# Designing a nanobody against a sensory rhodopsin transducer

The starting design is a nanobody modelled against the sensory rhodopsin transducer of Terrabacteria group bacterium ANGP1. All structures and binding effects described here are computed predictions, not measurements.

Target sequence: MHSEGALTWYIPDAYLPAGGSGPLVGHEAICVLNTSDERAHIEVDFYFEDREPHPGVAFSVGPRRTLHVRTDRPHMLGGFAVPRQVPYAMRVRASVPVVVQYSRMDVTQPNLTLMTCVAYAGR

Starting nanobody: QVQLVESGGGSVQAGGSLRLSCAASGRTDSIYRMAWFRQAPGKERENVAVINLIFDRTYYAESVKGRFTISRDNAKNTVYLQMNSLKPEDTAVYYCAALTADSPGNLGESSFNYWGQGTQVTVSS

A model of the two together, with the target as the first chain:
């Protein structure tokens, strides 16, 4: 078995919902799976409809590990605070092939909603 | 531990050039990013240029774009800042900074966990 996953991933539809008033907090997660024997270095660029991109958010995922990065937790994004209720997109680059999944939980309605998708793999 | 030592500062006339160097030593294999920051008297320290050593990406402050170039040698232990078309407003103490790979980060000052002692650059009109 050779390399698995991809080095570049895109999440074109991202949106950090309002946090809500209940015990569950609205949020997003970027989930990165590193099946390789090397540390995966990750760099995320954030793209917006009405402002310049915020580039260069970095984190890493150890060998043979997963990491679930919450976009509502600035410390997981090196201090970058994703604005709530603003449509945006992400480009995720990795130093070794990984797999990227995105999820969003919206708790602003009584009928909670959750969506998840595997990100779009670049060539 | 990572140690950073800057060199190459000095005085120059407006329009001139200087090249700063930052030599890293210690556990340099873990360095993910290196950056140059500067602090003018009475001002907050500001990002000037950043280089990502894994992806070979560079980032520049708008005030220096097109005039300054950050680069590295092939050994990845030394980073340079080539400063051209210098202006009096570039007068500051320039600091080298580094971020290791096992910390989350962005391009801001608080993301860098190792710092040099700084080198003075003075640009006279």
């Amino acid at each position: 078995m050779h390399s698995e996953g991809a080095l570049t991933w895109y999440i074109p539809d991202a949106y950090l919902p309002a946090g809500g008033s209940g015990p569950l907090v609205g949020h997003e997660a970027i989930c990165v799976l590193n099946t390789s024997d090397e540390r995966a270095h990750i760099e995320v660029d954030f793209y917006f409809e009405d402002r310049e991109p915020h580039p260069g958010v970095a984190f890493s995922v150890g060998p043979r590990r997963t990491l679930h990065v919450r976009t509502d937790r600035p410390h997981m994004l090196g201090g970058f605070a994703v604005p709530r209720q603003v449509p945006y997109a992400m480009r995720v680059r990795a130093s070794v092939p990984v797999v990227v999944q995105y999820s969003r939980m919206d708790v602003t309605q009584p009928n909670l909603t959750l969506m998840t998708c595997v990100a779009y793999a670049g060539r | 531990q990572v140690q950073l030592v800057e060199s190459g500062g000095g005085s120059v006339q407006a329009g001139g050039s200087l090249r700063l160097s930052c030599a890293a030593s210690g556990r340099t294999d873990s360095i993910y990013r290196m950056a140059w920051f500067r602090q003018a008297p009475g001002k907050e320290r500001e990002n000037v240029a950043v280089i990502n050593l894994i992806f070979d990406r560079t980032y520049y402050a708008e005030s220096v774009k097109g005039r300054f170039t950050i680069s590295r040698d092939n050994a990845k232990n030394t980073v340079y800042l080539q400063m051209n078309s210098l202006k009096p407003e570039d007068t500051a103490v320039y600091y080298c900074a580094a971020l290791t790979a096992d910390s989350p980060g962005n391009l801001g000052e608080s993301s860098f966990n190792y710092w040099g002692q700084g080198t003075q650059v003075t640009v006279s009109s």

Numbering runs sequentially along each chain, without an antibody scheme.

The nanobody sits across a face built largely of strands. Its Y32, R33, N52, R57 and Y59, from CDR1 and CDR2, make polar contacts with target E43. Nearby, binder I54 rests on target H41, and binder F55 covers target E43, R93, A94 and S95. CDR3 hydrogen-bonds to target A58, S60 and G78.

Each round mutates the baseline, the best binder so far.

## Round 1

Q: What do N52S and R57K do together?

A: Predicted binding is about the same, so the baseline stays. Binder S52 preserves the hydrogen bond to target E43. K57 gives up arginine's salt bridges to target E43 and D45 and remains near the positive R91 and R93. A new salt bridge from binder D102 to target R39 may offset the loss.

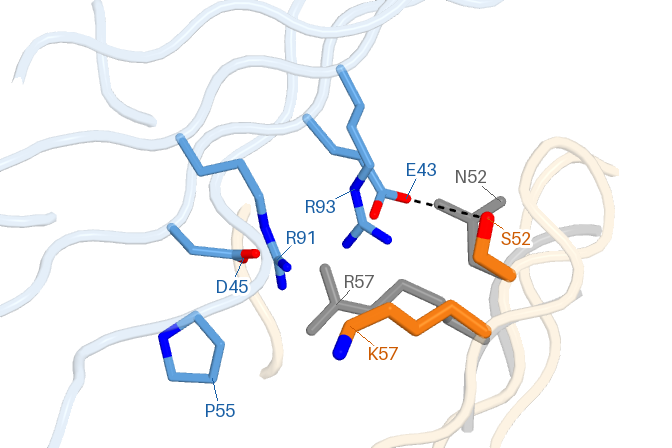
R57K and N52S near target E43, D45 and R93, with old side chains gray, new ones orange and target residues blue. These views use one predicted model apiece and draw its polar contacts as dashes; only those that persist from model to model count as bonds in the text.

## Round 2

Q: How does N106T fare in CDR3?

A: It is predicted to strengthen binding and enters the baseline. Asparagine hydrogen-bonded to the backbone of target G78, whereas threonine nestles against G78 and F80. Its methyl group probably suits this nonpolar loop surface.

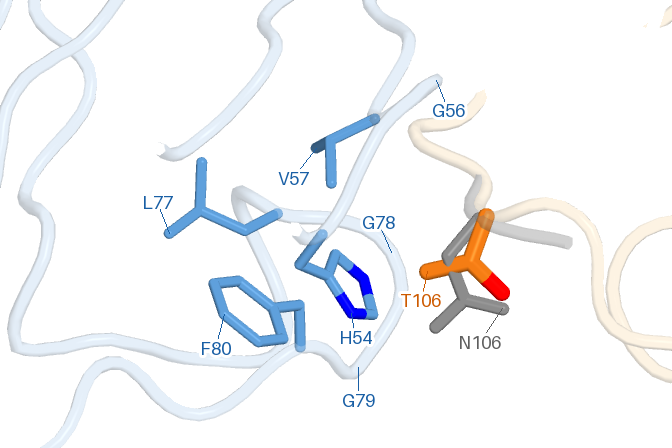
N106T beside target G78 and F80.

## Round 3

Q: What follows from L107V?

A: Predicted affinity decreases sharply, and the mutation is dropped. Binder L107 only grazed target P55 and G56, yet with valine no reliable complex emerges. Such light contact does not explain the result, though leucine may support the shape of CDR3.

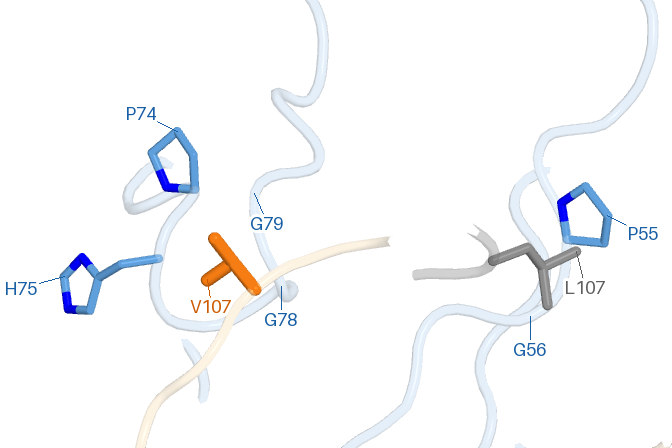
L107V near target P55 and G56, overlaid on the baseline pose.

## Round 4

Q: What happens with R33E?

A: Predicted binding is much weaker, leaving the baseline unchanged. Binder R33 formed a salt bridge with target E43 and a hydrogen bond to the G56 backbone. Glutamate makes neither and is probably repelled by E43. The nanobody shifts, and its N52 also loses its bond to E43.

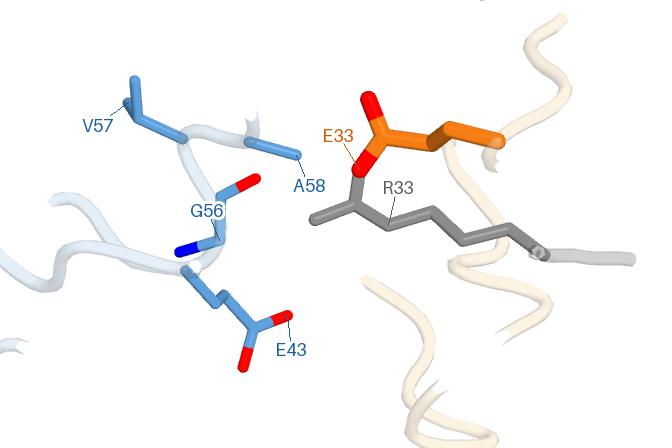
R33E with target E43, G56 and A58.

## Round 5

Q: What is the effect of Y32M, I54F, R57V and N113Q?

A: The combination is expected to help and becomes the baseline. Binder M32 keeps tyrosine's contact with target A58 but not those with H41 and E43. F54 stays on target H41 while leaving S95, and position 113 has no lasting target contact either way.

Binder V57 trades the salt bridges to target E43 and D45 for contact with R93, possibly easing repulsion from R91 and R93. Binder N52 and Y59 also settle against E43. No single mutation can be credited.

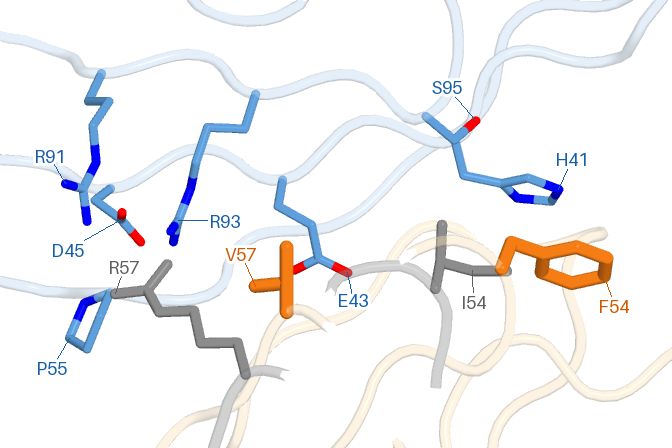
R57V and I54F among target H41, E43, D45 and R93.

## Round 6

Q: How does L107F compare?

A: It is predicted to weaken binding and is set aside. Phenylalanine lies against target P55 and G56, as leucine does in this baseline. However, binder Y59 loses close packing with target E43 and G56, and binder F55 with target H41. The ring may crowd its neighbours. Since valine also fared poorly, leucine's particular shape seems to matter.

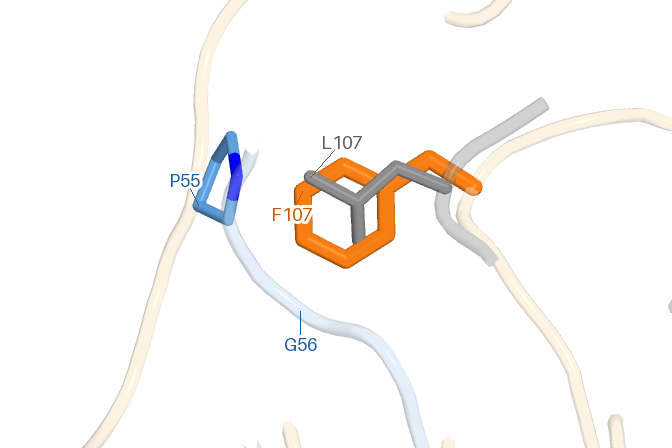
L107F beside target P55 and G56.

## Round 7

Q: What does P104D do?

A: It is expected to hurt greatly and is not kept. Binder P104 rested on target M76 and G78, and the variant has no dependable placement. Aspartate probably brings charge to a nonpolar patch while removing proline's restraint on the loop.

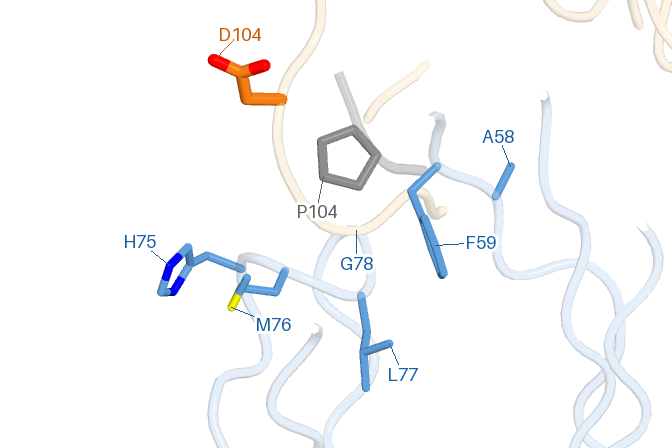
P104D near target M76 and G78, overlaid on the baseline pose.

## Round 8

Q: What comes of N52K?

A: Predicted affinity decreases steeply, so asparagine stays. Lysine replaces a hydrogen bond to target E43 with salt bridges to E43 and D45 and a bond to the P55 backbone. Meanwhile, binder Y59 loses its hydrogen bond to E43, and binder V57 and F55 lose contact with target R93 and H41, respectively. The long side chain may disturb more than its new bonds repay.

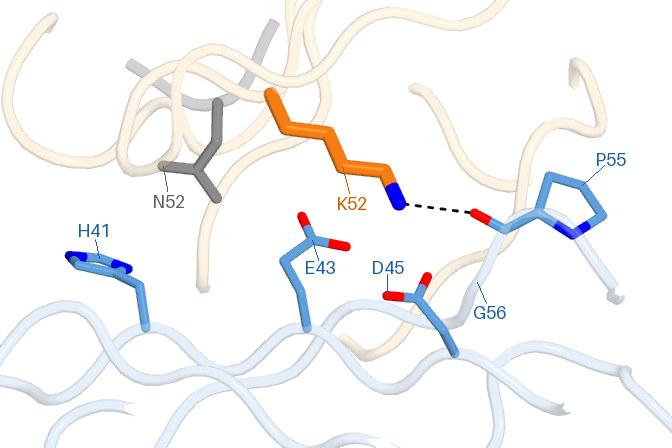
N52K with target E43, D45 and P55.

## Round 9

Q: How do R33N, F54W, F55H and T106Y perform?

A: Predicted binding is far weaker, and none is retained. The model cannot place this variant with confidence. Asparagine cannot reproduce binder R33's salt bridge to target E43, and bulkier residues may fit poorly at target H41 and at G78 and F80. Their separate effects are unknown.

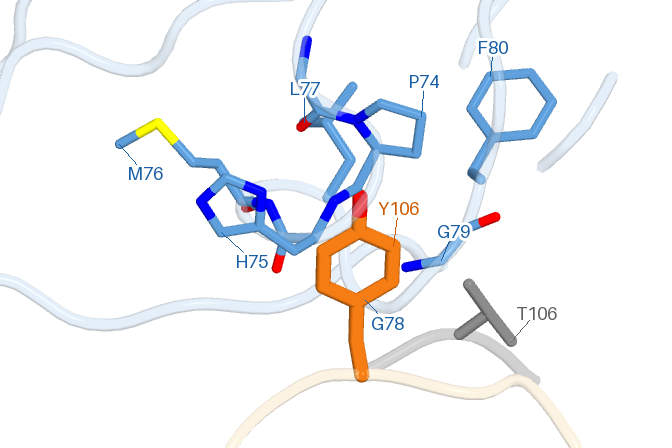
T106Y near target G78 and F80, overlaid on the baseline pose.

## Round 10

Q: What about F54V, P104G, T106N and L107V?

A: The set is predicted to weaken binding severely and is discarded. No trustworthy complex results. The original side chains touched target H41, M76, G78, F80, P55 and G56, and glycine may also loosen CDR3. L107V, costly alone in round 3, could account for much of this.

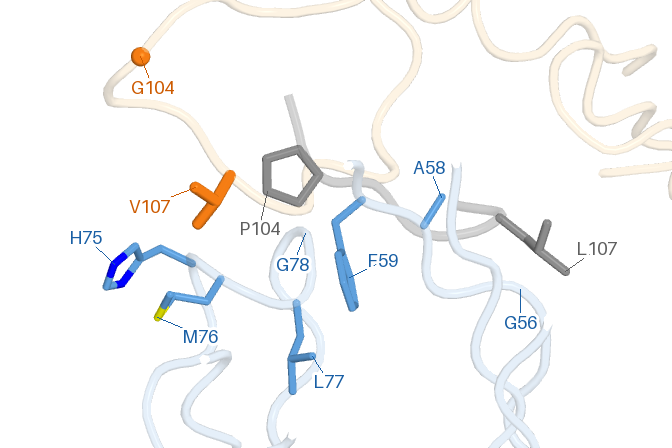
P104G and L107V near target G56, M76 and G78, overlaid on the baseline pose.

## Round 11

Q: Where do R33T, F55V, V57I and S103R lead?

A: Predicted affinity decreases greatly, and the baseline stands. Binder T33 loses arginine's hold on target E43 and G56. Binder V55 reaches target A94 and S95 but no longer H41, E43 or R93. Positions 57 and 103 keep similar contacts, which makes the changes at 33 and 55 the likelier causes.

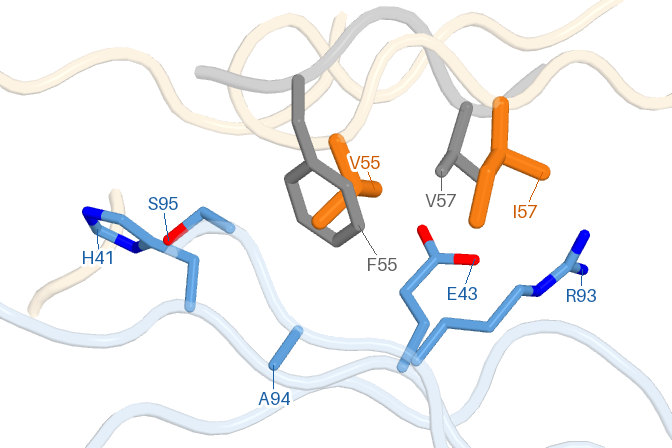
F55V and V57I among target H41, E43, R93, A94 and S95.

## Round 12

Q: What results from F54T, G105M, T106N and L107V?

A: They are expected to hurt badly and are left behind. The variant finds no convincing position on the target. Binder G105 made a backbone hydrogen bond with target A58, where a side chain may not fit. With L107V present and the residues against target H41 and F80 also changed, the cause is unresolved.

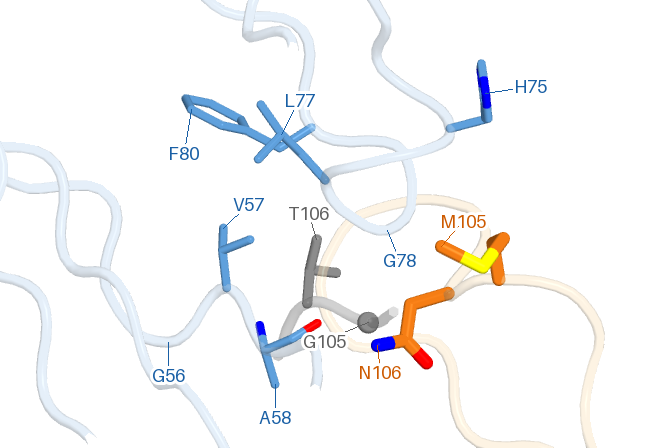
T106N and G105M near target A58, G78 and F80, overlaid on the baseline pose.

## Round 13

Q: How do Y59L, A101G, P104F and G105V turn out?

A: Predicted binding is much weaker, so the baseline holds. The arrangement of the complex becomes uncertain. Leucine lacks the hydroxyl with which binder Y59 bonded to target E43 and R93. The other mutations may distort CDR3 where it meets target A58, S60 and M76.

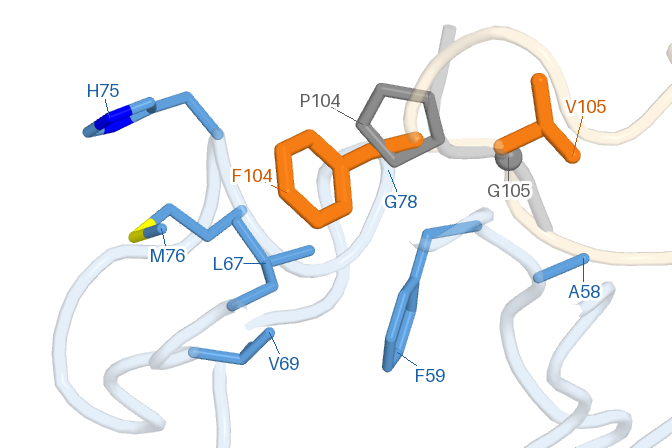
P104F and G105V near target A58, F59, M76 and G78.

## Round 14

Q: What do F54Y and F55L change?

A: Predicted affinity increases, and both join the baseline. Binder Y54 stays on target H41, while L55 keeps phenylalanine's contacts with target H41, E43, R93, A94 and S95. Binder M32 now meets target F59, and binder R33 lies against target G56 and A58. The pair may let CDR1 sit closer, though neither mutation is tested alone.

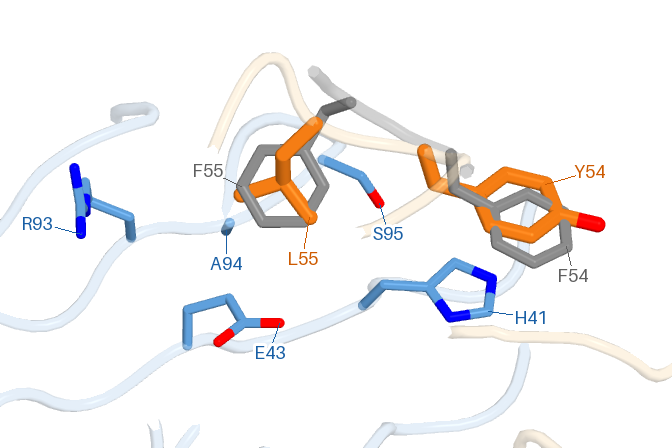
F55L and F54Y beside target H41, E43, R93, A94 and S95.

## Round 15

Q: What is the outcome of R33K, Y54D, L55N and A101K?

A: Together they are predicted to weaken binding drastically and are not adopted. No well-defined complex remains. Lysine keeps binder R33's charge but may not bridge target E43 and G56, while polar residues replace the side chains covering target H41. Binder A101 bonded to target S60 through its backbone, so that substitution is harder to interpret.

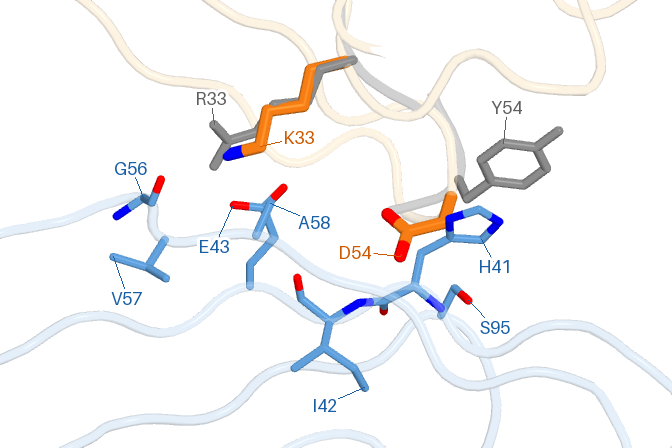
R33K and Y54D near target H41, E43 and G56, overlaid on the baseline pose.

## What this target wants

The best design comes from round 14 and carries Y32M, I54Y, F55L, R57V, N106T and N113Q. Its interface is modelled with confidence, and its predicted binding is far stronger than the start's.

Final nanobody: QVQLVESGGGSVQAGGSLRLSCAASGRTDSIMRMAWFRQAPGKERENVAVINLYLDVTYYAESVKGRFTISRDNAKNTVYLQMNSLKPEDTAVYYCAALTADSPGTLGESSFQYWGQGTQVTVSS

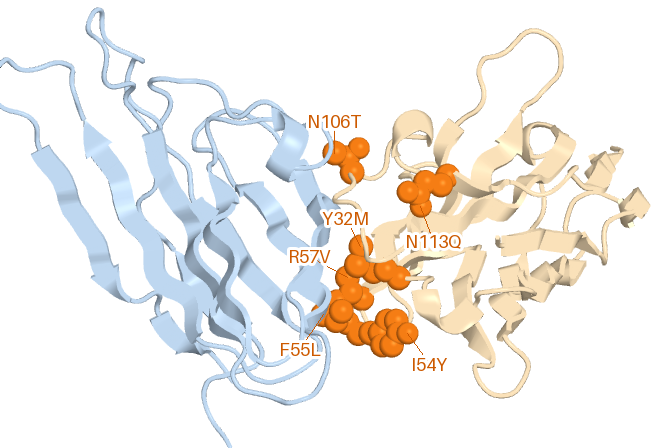
The final complex, with the target pale blue, the binder pale orange and side chains that differ from the start as orange spheres.

Around target E43, the predictions favor binder R33 for a salt bridge, with a compact polar residue at 52 and tyrosine at 59 for hydrogen bonds. Beside it, over target H41, A58 and R93 to S95, they favor largely nonpolar cover: methionine at binder 32, an aromatic ring at 54, leucine at 55 and valine at 57. These preferences come from combined mutations.

In CDR3, they favor P104 against target M76, T106 against target G78 and F80, and L107 against target P55 and G56, with the backbones of binder A101 and G105 bonding to target S60 and A58.

The predictions argue against acidic residues at binder 33 or 104, valine or phenylalanine at 107, and lysine at 52, despite its added salt bridges.